# Reading the interface between a minibinder and an amidase

The surface covered by this binder was mostly loops, with a few helical positions and a little strand. It belonged to a nicotinamidase-related amidase from Actinomycetes, and it mixed prolines and other nonpolar residues with polar and charged ones. Every structure and binding effect described here came from computation, and none was measured in an experiment.

The target sequence: MPTMIISMTTALVLIDLMPRIIALPVAPHSGQQVLERCGRLAKAFRANDHPVVLVRVERPNVSEQPPGSDFADGLVQPDDIVVVKRTIGAFHNTDLHDQLQSRGVNTLVLAGLVTTMGVESTARAASDYGYELEFVADAMSGLAAEEHKFTIEKIFPRFGKVQNTDAYDH

The starting design, a 78-residue minibinder with four helices: MRRRPDPELVEKAERLLRFLLRIGESIDERALAEDNAAEGSRLSPEDVRGIYEIFKGSFKAYPGMSPKELAEELLEDV

In silico complex, binder last:
Amino acid sequence: MPTMIISMTTALVLIDLMPRIIALPVAPHSGQQVLERCGRLAKAFRANDHPVVLVRVERPNVSEQPPGSDFADGLVQPDDIVVVKRTIGAFHNTDLHDQLQSRGVNTLVLAGLVTTMGVESTARAASDYGYELEFVADAMSGLAAEEHKFTIEKIFPRFGKVQNTDAYDH
Amino acid sequence: MRRRPDPELVEKAERLLRFLLRIGESIDERALAEDNAAEGSRLSPEDVRGIYEIFKGSFKAYPGMSPKELAEELLEDV
């Protein structure tokens, strides 16, 4: 076929909204503030029939995961995509790319915990795959406020658009 | 996956754990205001209740860990 019409869609990707990670002393936003804003994002994306991906991390060398290793209560809904990662980034050795491609996704909206680790690692891999990226800065938080600020102001703008939760309230 | 947690973040987490052990199940708003001021943080009583419940479960799961050891354990995945 000499021409192909490619369906364009945007997916929300929420990193590690698990009680034990939400409880960490992240900054500048508390884990609970991040969870609330990510919940708003997920509701908006579902209402517009956009895919919602929920990522959680597992430790590879334990017989039992630590307490608080499931998703936060009420976060997961029946049609959401669940990805379990065992590394810093969400793409490595997971089916995330295949799940996104099967749904025609070309744009990722990233949020969750923490800005400089799972979120940034996932963003850099997504960029290498050719995804367009948007970052929801107030729906993330970091190991330290200054690390988060640097990443939001100097790193993420090189990879895509930086937005706030209110940009997606539709 | 092996983590090498930032020593400053471990220290912050350890202080939070020791604070939570001190105030217990009752949220003393005066103690919280003092801790917020000392740490430059803005934790609400609701934030602290959620954090306390997670740490209580973690202390139960890892009996015998010091607050520092538990902080290092909880930060392994970050």
């Amino acid at each position: 076929m000499p021409t192909m019409i490619i369906s364009m869609t945007t997916a929300l990707v929420l990193i590690d909204l698990m009680p034990r990670i939400i409880a960490l002393p992240v900054a500048p936003h508390s884990g609970q503030q991040v969870l609330e804003r990510c919940g708003r994002l997920a509701k908006a994306f579902r209402a517009n029939d956009h895919p919602v991906v929920l990522v959680r991390v597992e430790r590879p060398n334990v017989s039992e995961q630590p307490p608080g290793s499931d998703f936060a209560d009420g976060l997961v809904q029946p049609d959401d995509i669940v990805v379990v990662k065992r590394t810093i980034g969400a793409f490595h050795n997971t089916d995330l790319h295949d799940q996104l491609q099967s749904r025609g996704v070309n744009t990722l909206v990233l949020a969750g915990l923490v800005t400089t680790m799972g979120v940034e690692s996932t963003a850099r891999a997504a960029s290498d795959y050719g995804y367009e990226l948007e970052f929801v800065a107030d729906a993330m938080s970091g190991l330290a406020a200054e690390e988060h600020k640097f990443t939001i102001e100097k790193i993420f703008p090189r990879f895509g658009k930086v937005q706030n939760t209110d940009a997606y309230d539709h | 996956m092996r983590r090498r947690p930032d020593p400053e973040l471990v220290e912050k987490a350890e202080r939070l754990l020791r604070f939570l052990l001190r105030i217990g199940e009752s949220i003393d708003e005066r103690a919280l205001a003092e801790d917020n001021a000392a740490e430059g943080s803005r934790l609400s009583p609701e934030d602290v209740r959620g954090i306390y419940e997670i740490f209580k479960g973690s202390f139960k799961a890892y009996p015998g860990m010091s607050p520092k050891e538990l902080a290092e354990e909880l930060l392994e995945d970050v």

Each variant carried one mutation in the binder and was compared with the baseline, meaning the best design up to that point. The starting design could not be placed on the target with confidence, so its contacts were unknown.

## Positions along helices 3 and 4

L74Q replaced a leucine in the binder's helix 4, whose target neighbors were uncertain, with a polar glutamine of similar size. The mutation was predicted to be harmless, but it brought no advantage and the starting design remained the baseline. The variant's placement was also unresolved, so no contacts could account for the tolerance.

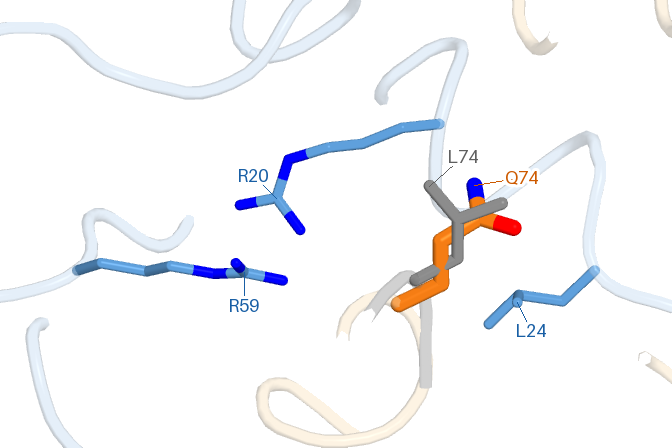
L74Q is shown with the old side chain in gray, the new one in orange, and target residues R20, L24 and R59 in blue. The close-ups each come from a single predicted structure, whose polar contacts are dashed; the text goes by what most predictions agree on, which may be fewer bonds.

In helix 3, I54E exchanged a branched, nonpolar isoleucine with no established target partner for a negatively charged glutamate. This variant was predicted to bind more weakly and was dropped. It had no dependable pose either, though one plausible reading was that the position favored the shape and nonpolar character of isoleucine.

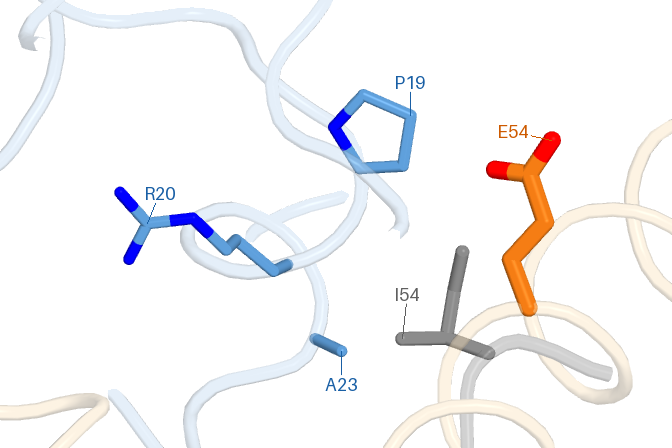
The I54E mutation appears with target residues P19, R20 and A23.

Earlier in the same helix, D47T turned an aspartate, whose contacts were likewise unknown, into threonine. That removed a negative charge and added a branch next to the backbone. The change was predicted to impair binding, so the aspartate stayed. With the binder's position in doubt, the effects of charge and shape could not be separated.

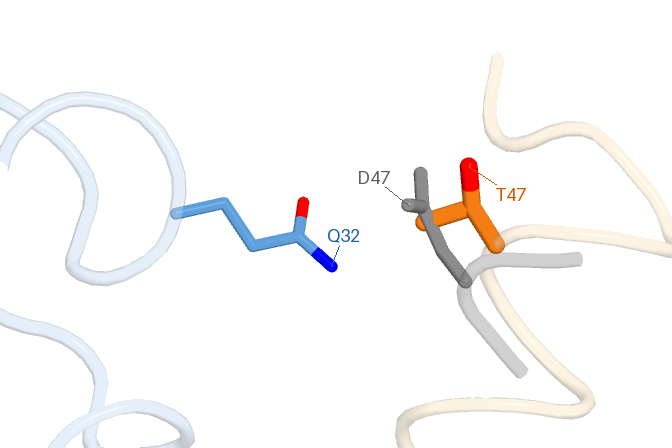
D47T is shown with target Q32, with the old binder overlaid on the new pose.

D47Y gave that position a tyrosine, a large aromatic ring tipped with a hydroxyl group. Predicted binding stayed about the same, and the mutation was not kept. No reliable contacts emerged, but the result suggested that the position could accommodate bulk and did not strictly require a charge.

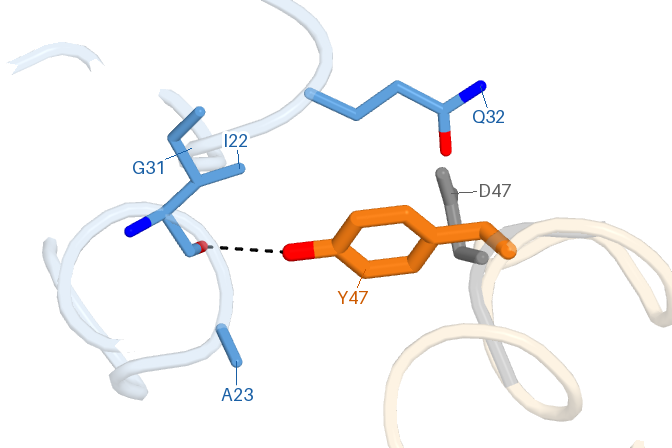
D47Y is shown with target I22, A23, G31 and Q32, with the old binder superimposed on the new pose.

D47H put a smaller ring, the nitrogen-containing imidazole of histidine, in place of the same aspartate. It was predicted to be harmful and was set aside. The complex remained too uncertain to show why histidine fared differently from tyrosine.

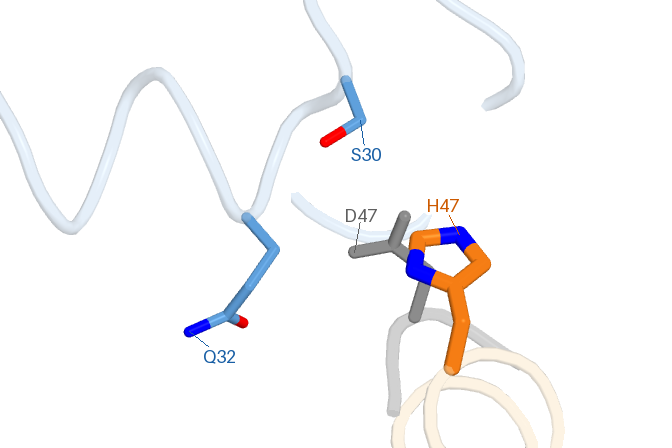
This close-up shows D47H with target residues S30 and Q32.

Back in helix 4, L74H swapped the leucine, still without known target partners, for histidine. Weaker binding was predicted, and the baseline did not change. There was no trustworthy pose to inspect. Because glutamine had been tolerated here, the rigid ring seemed a likelier cause than polarity alone.

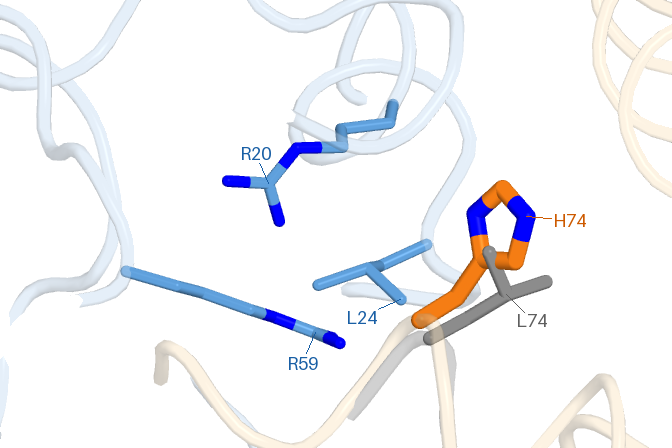
L74H is drawn alongside target residues R20, L24 and R59.

Next door, L75W replaced another leucine of uncertain contacts with tryptophan, the largest side chain. The mutation was predicted to impair binding and was discarded. Both residues are hydrophobic, so crowding was a reasonable guess, although the variant's placement was too unsure to confirm it.

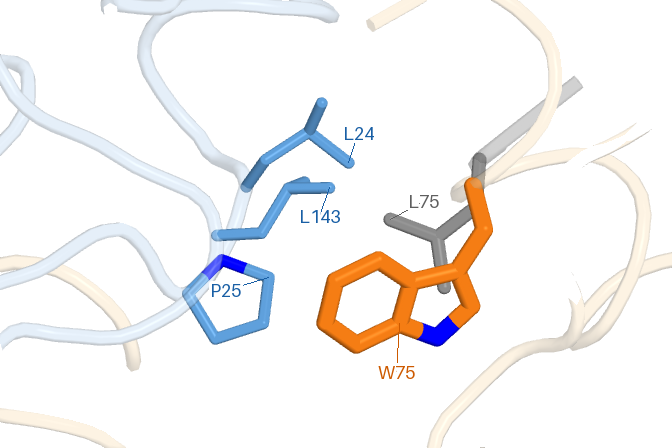
L75W appears with L24, P25 and L143 of the target.

I54M revisited the helix 3 isoleucine, its partners still undefined, with the unbranched and flexible methionine. This substitution was predicted to be harmful, and isoleucine was retained. No firm contacts were available. Taken together with I54E, however, the result hinted that being nonpolar was not enough and that isoleucine's compact shape mattered.

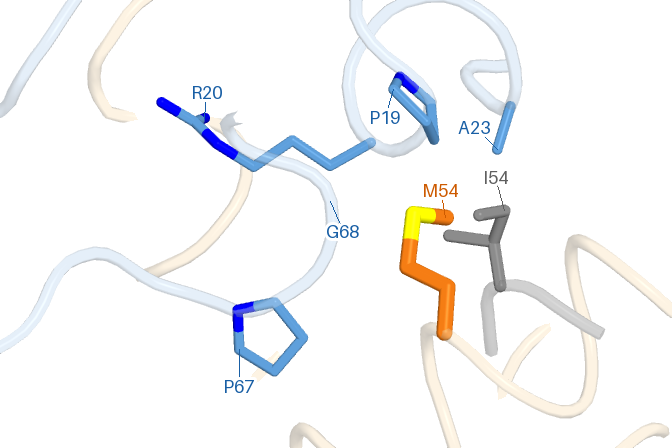
I54M is shown with target residues P19, R20, A23, P67 and G68.

D47K reversed the charge at binder position 47, putting a long, positive lysine where the aspartate had no assignable contact. The variant was predicted to bind more weakly and was not carried forward. Its pose was also unreliable, so the loss could not be traced to repulsion from any particular target residue.

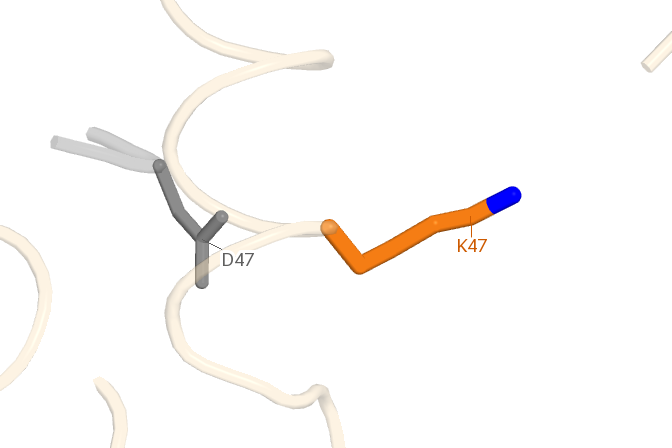
D47K is shown with the old binder overlaid on the new pose and no target residue near enough to draw.

## The N-terminus and helix 1

M1L changed the binder's first residue, a loop methionine with unknown target neighbors, to leucine. It was predicted to make little difference to binding, and the starting design stayed in place. The binder's position remained unsettled, but a neutral result was consistent with trading one medium-sized nonpolar side chain for another at the end of a chain.

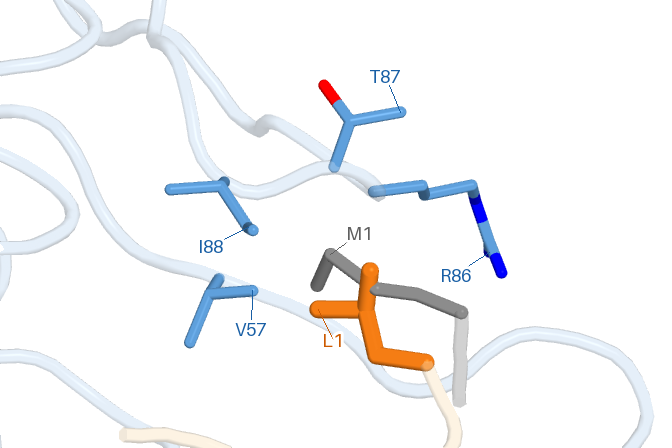
M1L is drawn with target residues V57, R86, T87 and I88.

L9A shortened a leucine in helix 1, again without dependable contacts, to the single methyl group of alanine. The mutation was predicted to improve binding greatly, and this variant became the baseline.

The binder now had a well-defined pose, in which its A9 rested against target L143. A likely explanation was that leucine had been too bulky for this spot and had kept the binder from seating properly. Alanine favors helices and offers a small nonpolar surface, which suits a place where a helix passes close to its partner. Since the earlier pose was uncertain, the crowding could only be inferred.

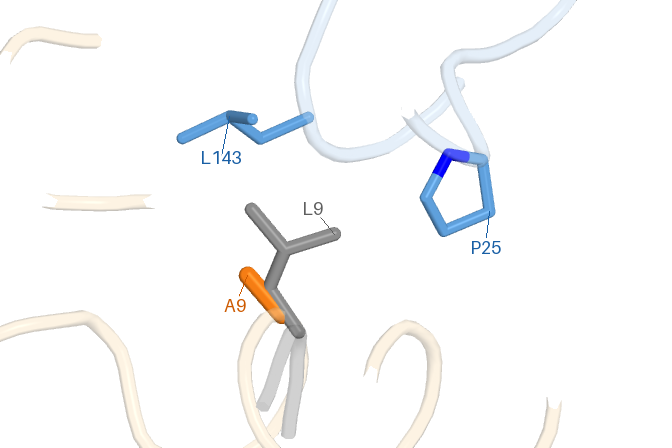
This close-up shows L9A with target residues P25 and L143.

## The C-terminal loop and the target's arginines

On the L9A baseline, D77N converted an aspartate near the binder's C-terminus into asparagine, which has nearly the same shape but no charge. The aspartate had formed salt bridges with target R20 and R59 and had lain against target V57 and R59. The variant was predicted to bind far more weakly, so D77 was kept.

With asparagine, the binder shifted on the target. N77 made a backbone hydrogen bond to target K85, hydrogen-bonded to the backbone of target R86, and settled against target T87 and I88. Elsewhere, binder A13 lost its contact with target P25. The negative charge had probably anchored this end of the binder to the arginines, a job a neutral amide would do poorly. The new hydrogen bonds evidently did not make up for what was lost.

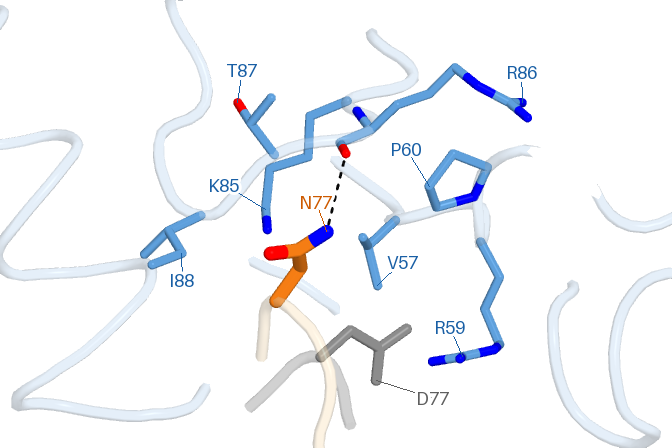
D77N is shown with target residues V57, R59, P60, K85, R86, T87 and I88.

## Around helices 2 and 3

A61S added a hydroxyl group to a helix 3 alanine that had been nestled against target P67. The change was predicted to be harmless, without a gain, and the L9A baseline stood. Serine only grazed the proline. Loosening this contact at so little cost suggested that it contributed only modestly to the interface.

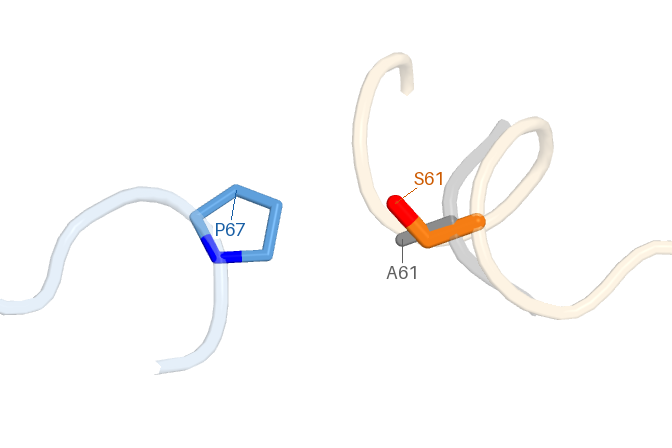
A61S appears beside target residue P67.

D47E lengthened the binder's aspartate by one methylene group while preserving its charge. In the baseline pose, D47 had just brushed target Q32. The variant was predicted to bind more tightly and became the baseline, now carrying L9A and D47E.

Glutamate formed a hydrogen bond with target S30 and made fuller contact with Q32. Its advantage probably came from carrying a strong hydrogen-bond acceptor far enough to reach the serine. That fitted the other substitutions: threonine was short, histidine had a different geometry, lysine had length but no side-chain acceptor, and tyrosine's distant hydroxyl may have been a partial substitute. Those variants lacked L9A, however, so the comparison was loose.

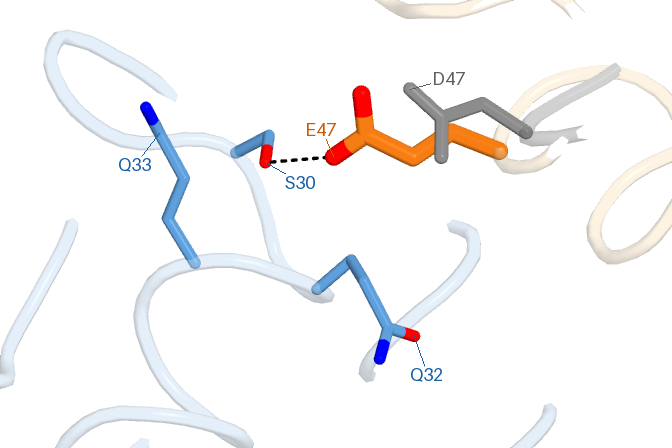
D47E is drawn with S30, Q32 and Q33 of the target.

In helix 2, D35Y placed a tyrosine where an aspartate had made no consistent contact with the target. A large improvement in binding was predicted, and the mutation joined L9A and D47E in the baseline.

The tyrosine itself only skimmed target P25, too light a contact to explain an effect of that size. New packing also appeared elsewhere, between binder Y62 and target P67 and between binder V78 and target L143. The benefit may therefore have been indirect, with the mutation subtly adjusting how the helices sat together or met the target. This variant could not distinguish the value of adding the ring from that of removing the charge.

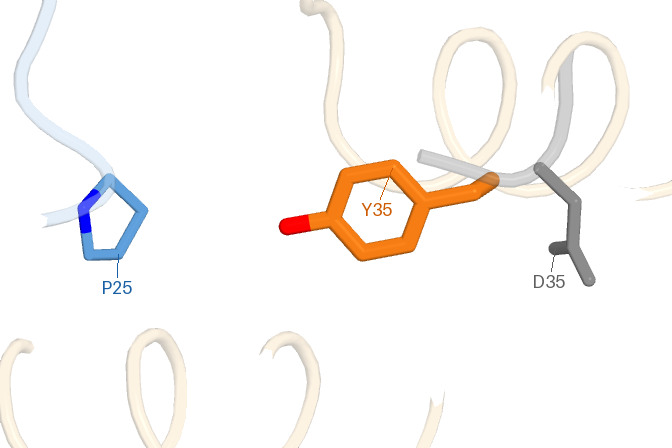
This close-up shows D35Y with target residue P25.

G50F introduced a phenylalanine into helix 3, replacing a glycine that had no lasting contact with the target. It was predicted to leave binding about the same and was not adopted.

The new ring lay against target P19, I22, A23 and Q32, while binder Y62 lost its packing with target P67. The gain in one place may have been offset by the loss in the other. A side chain could thus look well packed locally without improving the prediction for the whole complex.

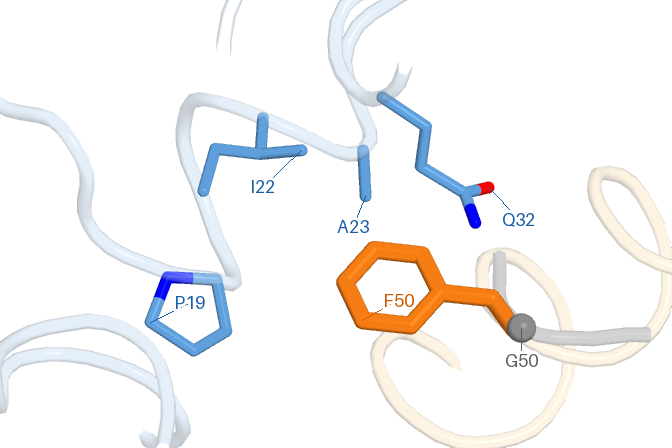
G50F is shown with target residues P19, I22, A23 and Q32.

## The interface as a whole

The best design of the series combined L9A, D35Y and D47E. It had a confidently modelled interface and was predicted to bind far more tightly than the starting design.

Its sequence: MRRRPDPEAVEKAERLLRFLLRIGESIDERALAEYNAAEGSRLSPEEVRGIYEIFKGSFKAYPGMSPKELAEELLEDV

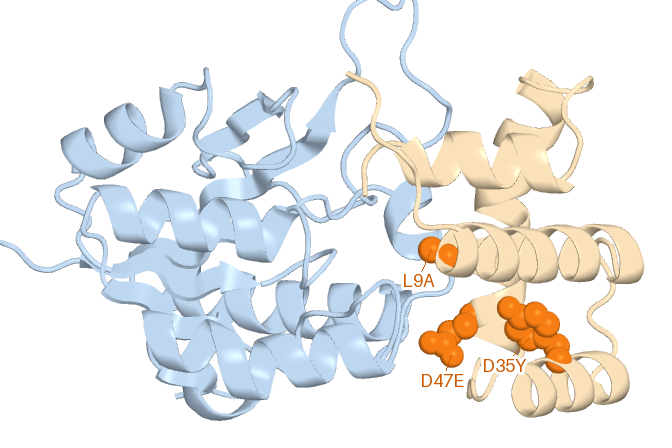
The whole complex is shown with the target in pale blue, the binder in pale orange, and the side chains changed by L9A, D35Y and D47E as orange spheres.

The predictions favored a binder that covered the target's nonpolar stretch from P19 to P25. In the best design, binder I51, I54 and F55 gathered around target A23, with I54 also reaching P19 and F55 reaching L24. Binder K12, A13 and L16 met target P25, and K12 hydrogen-bonded to its backbone. Binder L75 touched target L24, while binder V78 fitted against target I21, L24, V114 and L143. Further packing joined binder A61 and Y62 to target P67, and binder M1 and R3 to target T87 and I88. Many of these positions were never varied, so their individual importance remained open.

Opposite the target's arginines, the predictions favored negative charge. Binder D77, paired with target R20 and R59, had the clearest support, and binder E73 and E76 also formed salt bridges with R59. Acidic residues looked less suitable near the binder's N-terminus, where D6 and E8 sat close to target E147 and E146, although no variant tested that.

Elsewhere on the binder, the favored choices were a small alanine at position 9 against target L143, a glutamate at 47 long enough to reach target S30, and tyrosine over aspartate at 35. Isoleucine at 54 and leucine at 75 were preferred to the alternatives tried. The main things the predictions argued against were a bulky leucine at 9 and loss of the charge at 77. On less certain structural evidence, they also disfavored glutamate or methionine at 54, histidine at 74, tryptophan at 75, and threonine, histidine or lysine at 47.